Biochemist: The target is a phage protein from unclassified Candidatus Gracilibacteria, possibly a single domain of it: MKEAELYTNYLSKLEEALVQENMDNIDYIVETLYTSGLSENDMDKIDDILHEATLFLEFGEEEYKETALDLITDFKN

The starting nanobody, numbered sequentially along its chain, is: QVQLQESGGGLVQAGGSLKLSCTASGLTFRRYEMGWFRQIARKKREFVASIGGYTGSTNYLDSVKGRFIISRDDAKNTLYLQMNSLKPEDTAVYYCAAGLYYRGITNEEDYAYWGQGTQVTVSS

Here is the predicted structure of the unmutated complex.
Amino acid sequence: MKEAELYTNYLSKLEEALVQENMDNIDYIVETLYTSGLSENDMDKIDDILHEATLFLEFGEEEYKETALDLITDFKN
Amino acid sequence: QVQLQESGGGLVQAGGSLKLSCTASGLTFRRYEMGWFRQIARKKREFVASIGGYTGSTNYLDSVKGRFIISRDDAKNTLYLQMNSLKPEDTAVYYCAAGLYYRGITNEEDYAYWGQGTQVTVSS
Repeated sequence: MKEAELYTNYLSKLEEALVQENMDNIDYIVETLYTSGLSENDMDKIDDILHEATLFLEFGEEEYKETALDLITDFKN
Repeated sequence: QVQLQESGGGLVQAGGSLKLSCTASGLTFRRYEMGWFRQIARKKREFVASIGGYTGSTNYLDSVKGRFIISRDDAKNTLYLQMNSLKPEDTAVYYCAAGLYYRGITNEEDYAYWGQGTQVTVSS
């Protein structure tokens, strides 16, 4: 239950929030995933996505958003 | 602009205690891993302790584990280092540092922002 359903749903919501530049929702999802108690293996799969999203939250540069979206796309494939 | 300001350094007898503080401005504090480093003379700065943004996970240099306690107060944008059972070997300039959170950073290259340092001198 925890692996595919938990963070796959949150990553899809993160993708939507990034496209919309909904900063409050990006912030909520990033914090939720960091604090959700995922295993080291599961965190290894998504930590680059979360880091780029956090860079976008902090600095607002379009490159961080686009990199986060590309990484989410790569994860889904 | 990001600023980190240390305070609380000083001279203390071996076996004594000291608490360092670091106030941060110009950043969203909870997104940052905060760390303490120390430096003797012109040597590389040595990692002492860190505390994660979001999770509050801590890391310690082995030689300070059990004697030093890192903590943070996100409401005050303030990082702390409680130093107990101090030894002459702990004598150094102590630096506050901040790096955007990315699971357990301990290398100084991962920290983008630095304070100016506060001297801690432990006499025998």

Structural biologist: All structures and outcomes here are computed, and none has experimental confirmation.

Biochemist: I can only afford substitutions expected to improve binding. Does R31K, in the binder's CDR1, qualify?

Structural biologist: It doesn't; predicted binding goes down. The arginine forms salt bridges with target D27 and E58, rests against T54 and L57, and hydrogen-bonds to the L57 backbone. Lysine keeps the charge but yields no reliable complex, so charge alone seems insufficient here.

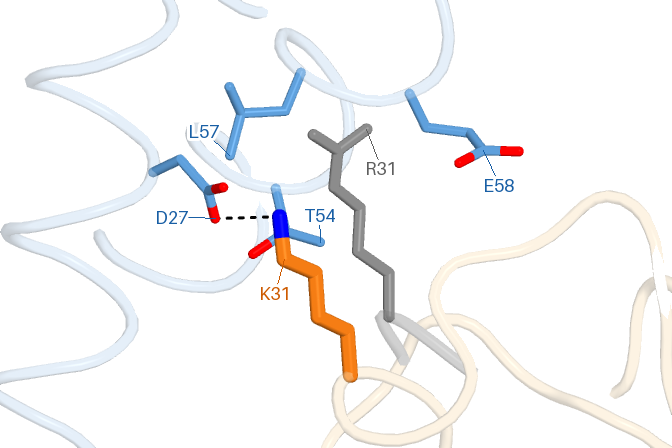
R31K beside target D27, T54, L57 and E58, with the old side chain gray, the new one orange and target residues blue. These views use one predicted model apiece and draw its polar contacts as dashes; the description keeps to bonds found in a majority of the models.

Biochemist: Does R30E, next door, weaken or strengthen the association?

Structural biologist: It is predicted to weaken it. The arginine pairs with target D27 and E31, whereas the glutamate variant has no dependable placement. An acid facing those carboxylates probably turns attraction into repulsion.

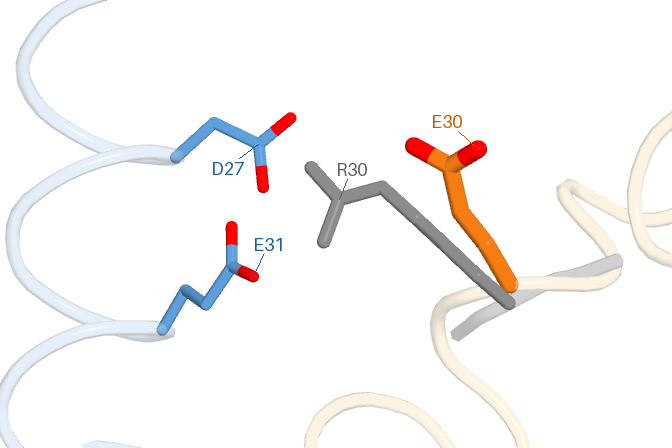
R30E with target D27 and E31.

Biochemist: Is R103S, in CDR3, a gain or a loss?

Structural biologist: A predicted loss. The arginine makes salt bridges to target E40, D44 and D47 and lies against M43. With serine, the binding mode becomes uncertain, presumably because a short, neutral side chain can neither span nor offset that acidic cluster.

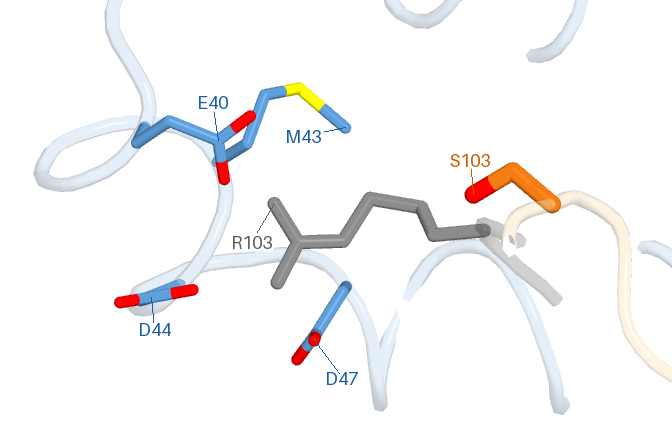
R103S laid onto the earlier design's pose, with target E40, M43, D44 and D47.

Biochemist: Label T28I, in CDR1, as gain, loss or neutral.

Structural biologist: Loss, as modelled. The threonine hydrogen-bonds to target E58 through both backbone and side chain. Isoleucine is similarly branched but lacks the hydroxyl, which may be why it gives no trustworthy complex.

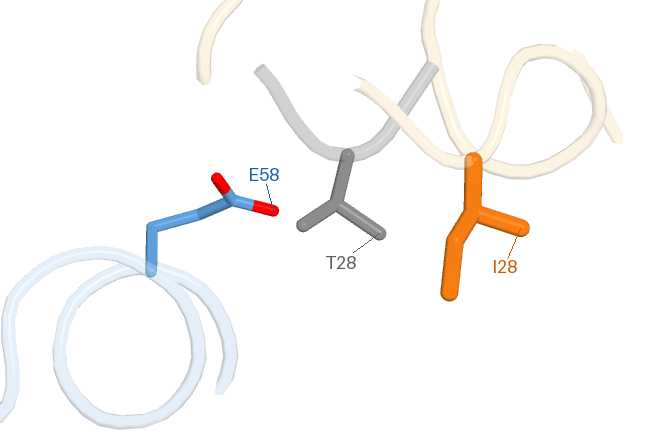
T28I with target E58.

Biochemist: Is Y102F, in CDR3, tolerated without loss of affinity?

Structural biologist: Yes, predicted affinity is about unchanged. The tyrosine sits against target D47 and H51 and hydrogen-bonds to D48. Phenylalanine keeps only the H51 contact, and binder R103 also loses its packing against D47. The hydroxyl appears dispensable. With no gain, the starting design remains the current lead.

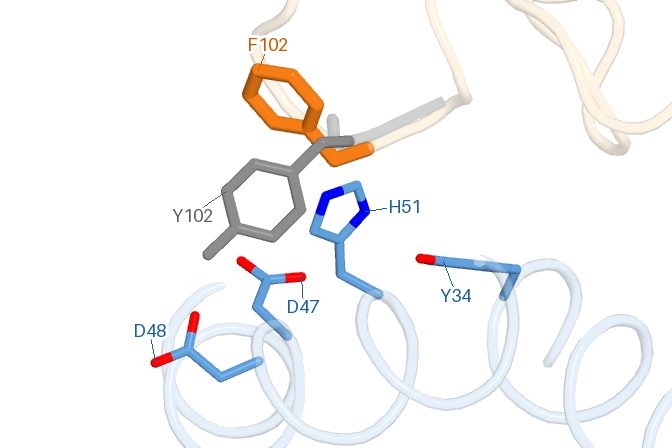
Y102F with target Y34, D47, D48 and H51.

Biochemist: Does R31M qualify as an improvement?

Structural biologist: It doesn't; computed binding is essentially flat. Methionine gives up the arginine's salt bridges and hydrogen bond, yet nestles against target T54, L57 and E58. Nonpolar contact can apparently compensate for the lost charge.

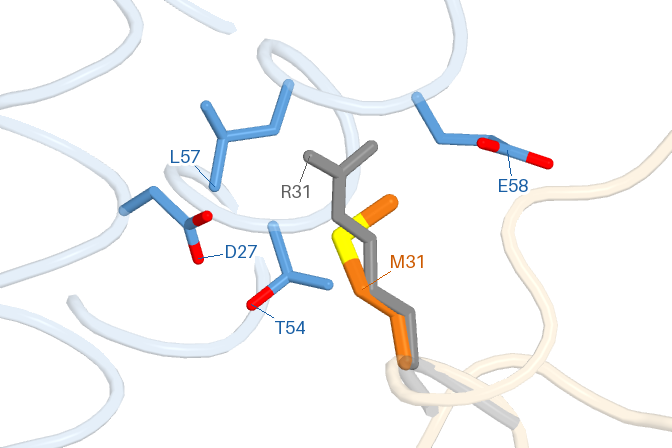
R31M with target D27, T54, L57 and E58.

Biochemist: Does R31N strengthen the association or weaken it?

Structural biologist: It weakens it in the prediction, and the binder's position becomes uncertain. Asparagine is short and polar, so it probably cannot cover target T54 and L57 as arginine and methionine do.

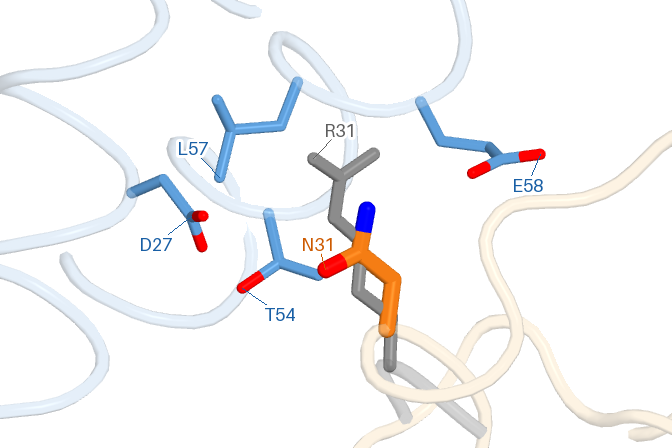
R31N with target D27, T54, L57 and E58.

Biochemist: And R31D, gain or loss?

Structural biologist: Seemingly a loss, with predicted binding down and no convincing complex. Aspartate is also short, and would put negative charge near target D27 and E58, the arginine's partners. Either feature could contribute.

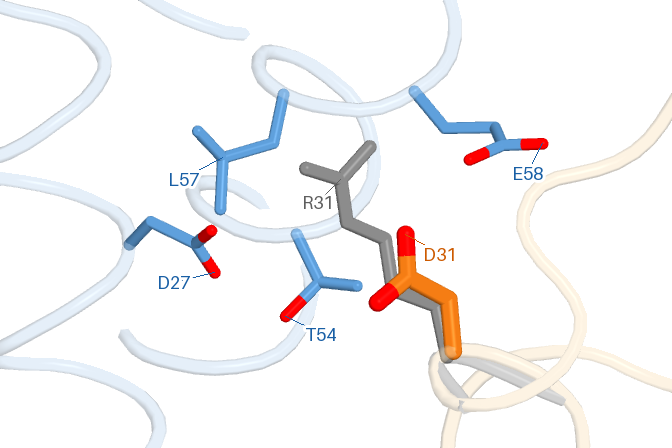
R31D laid onto the earlier design's pose, with target D27, T54, L57 and E58.

Biochemist: How would you label L100I, in CDR3?

Structural biologist: A large predicted gain, and it becomes the current lead. Leucine touches target T54, L55 and E58; isoleucine keeps these and adds H51 and F59. Both side chains are hydrophobic and equal in size, so branching nearer the backbone likely fits this partly nonpolar helical surface better.

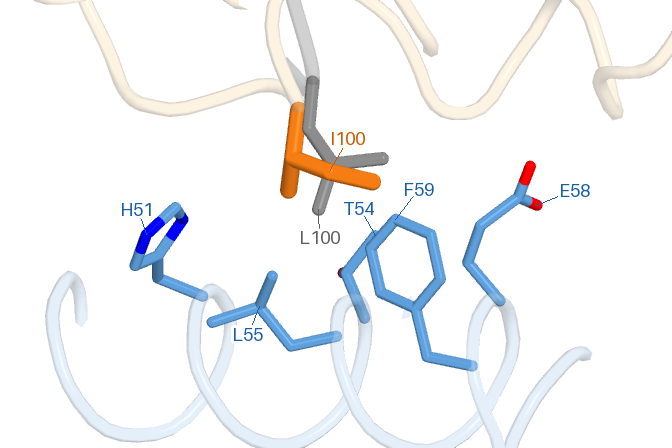
L100I with target H51, T54, L55, E58 and F59.

Biochemist: Does the current lead tolerate Y32I, in CDR1?

Structural biologist: No, predicted affinity falls sharply. The tyrosine both leans on target E58 and hydrogen-bonds to it. Isoleucine has neither the flat ring nor the hydroxyl, a plausible reason why no reliable arrangement emerges.

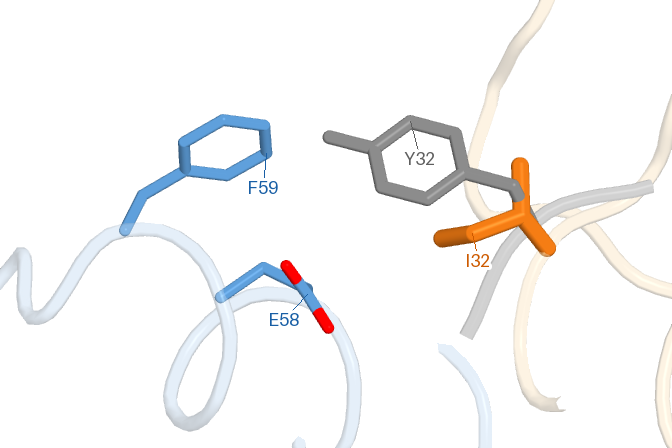
Y32I with target E58 and F59.

Biochemist: Would Y32H earn a place in my budget?

Structural biologist: It wouldn't; modelled binding drops steeply, and the docking is uncertain. Histidine is aromatic and can donate a hydrogen bond, but its shorter reach may not reproduce the tyrosine's hold on target E58.

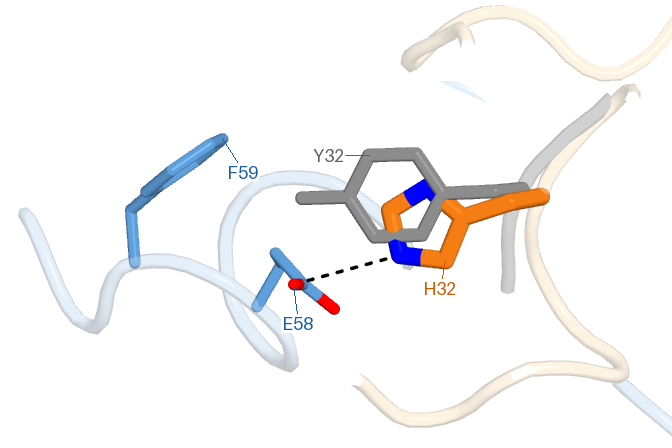
Y32H with target E58 and F59.

Biochemist: Does Y113W, in CDR3, weaken or strengthen binding?

Structural biologist: It weakens predicted binding greatly. The tyrosine only grazes target F59, while tryptophan presses against it. Binder V2, Y32 and Y101 gain contacts with target F59, T54 and D47, respectively. However, binder R31 loses its hydrogen bond to the L57 backbone and its packing against E58, and binder I100 leaves L55. The larger ring may shift the interface at the expense of more valuable contacts.

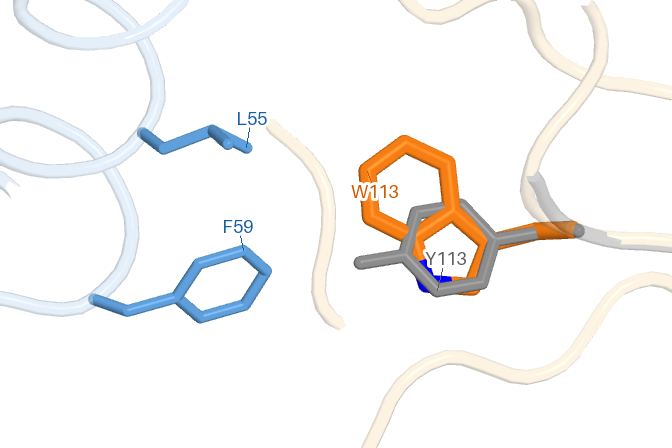
Y113W with the old binder laid onto the new pose, showing target L55 and F59.

Biochemist: Is R31Y a gain or a loss?

Structural biologist: A predicted gain, so it joins L100I in the current lead. Tyrosine surrenders the arginine's salt bridges and its bond to the L57 backbone, but lies across target D27, T54, L57 and E58 and hydrogen-bonds to D27. Elsewhere, binder Y54 gains a hydrogen bond to target T54, while binder I100 and the Y101 backbone lose contact with target H51. As with methionine, covering this patch seems to matter more than charge, and tyrosine adds a polar anchor.

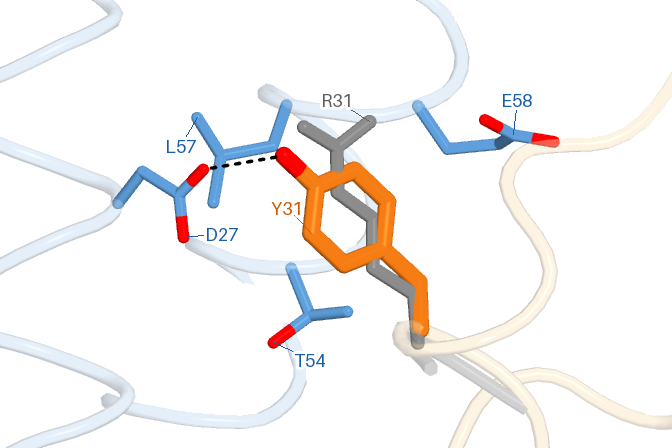
R31Y with target D27, T54, L57 and E58.

Biochemist: Gain, loss or neutral for G99M, in CDR3?

Structural biologist: Gain, by the prediction, and the current lead takes it on. Neither glycine nor methionine touches the target consistently, though binder R103 now packs against target D47. The contacts don't really explain the result; replacing a flexible glycine might steady the loop.

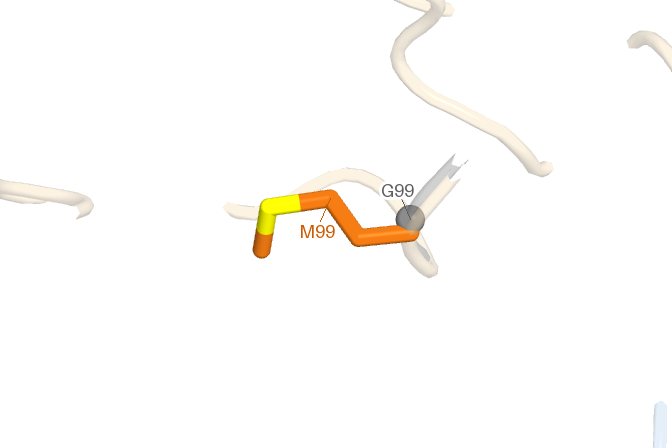
G99M, with no target residue close enough to be drawn.

Biochemist: Is Y32W tolerated without loss of affinity?

Structural biologist: No, predicted affinity declines. Tryptophan keeps the tyrosine's hydrogen bond and packing with target E58, and even reaches F59. Those contacts leave the loss unexplained, although the bulkier ring may fit less comfortably.

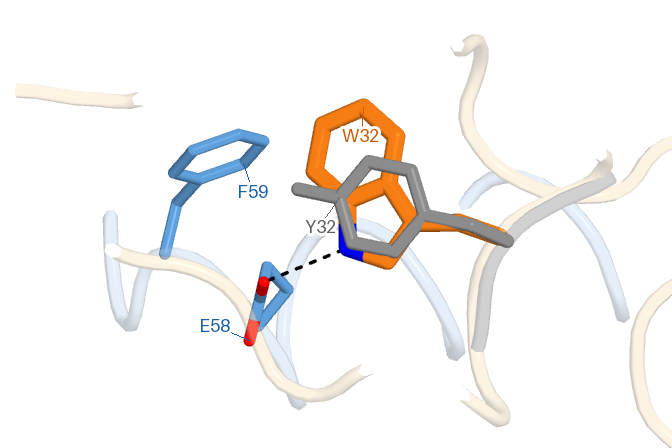
Y32W with target E58 and F59.

Biochemist: Does Y32R qualify as an improvement?

Structural biologist: It doesn't; expected binding is far weaker. Arginine could in principle pair with target E58, yet no dependable complex forms. Taken with the other substitutions here, this suggests a preference for tyrosine's particular shape and hydroxyl placement.

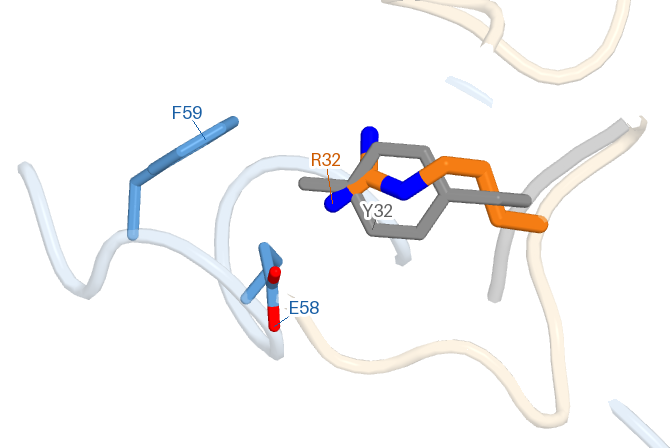
Y32R laid onto the earlier design's pose, with target E58 and F59.

Biochemist: Does Y101G, in CDR3, weaken or strengthen the association?

Structural biologist: It is predicted to weaken it greatly. The tyrosine rests against target Y34, and glycine makes no lasting contact. Binder Y102 picks up Y34, binder I100 trades target F59 for H51, and binder Y54 leaves target T54 to hydrogen-bond with D27. Losing the ring, perhaps while loosening the loop, apparently outweighs the new contacts.

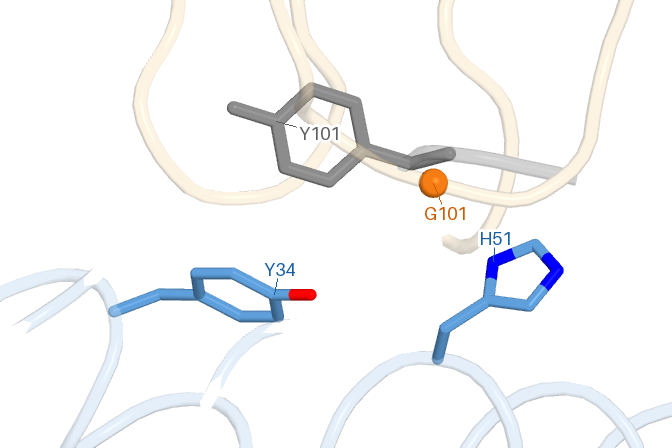
Y101G with target Y34 and H51.

Biochemist: Which design comes out best overall?

Structural biologist: The one carrying R31Y+G99M+L100I, which is predicted to bind far better than the start and has a confidently modelled interface: QVQLQESGGGLVQAGGSLKLSCTASGLTFRYYEMGWFRQIARKKREFVASIGGYTGSTNYLDSVKGRFIISRDDAKNTLYLQMNSLKPEDTAVYYCAAMIYYRGITNEEDYAYWGQGTQVTVSS

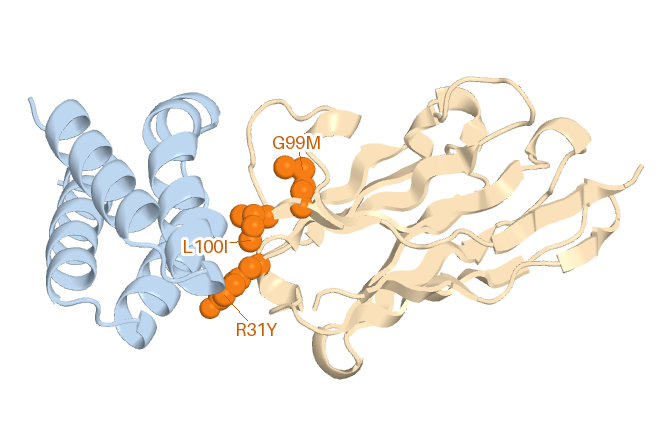
The whole final complex, with the target pale blue, the binder pale orange and side chains that differ from the start as orange spheres.

Biochemist: What does this target want from a binder?

Structural biologist: The predictions favor positive charge at its acidic clusters: binder R30 facing target D27 and E31, and binder R103 facing E40, D44 and D47. Target E58 is best served by hydrogen bonds from binder T28 and Y32.

Elsewhere they favor well-fitted rings and nonpolar side chains: tyrosine at binder position 31 over target D27, T54 and L57, isoleucine at 100 against T54, L55 and F59, and tyrosine at 101 against Y34. At binder position 102, either tyrosine or phenylalanine serves against target H51, and methionine is preferred to glycine at 99, probably for indirect reasons. Binder Y54 and T55 in CDR2 also touch target Y34, but are untested.

The predictions argue against acids at binder positions 30 and 31, lysine or asparagine at 31, isoleucine at 28, and stripping down the side chains at 101 or 103. They also disfavor every tested replacement of Y32, and tryptophan at 113, a reminder that an added contact need not improve predicted binding.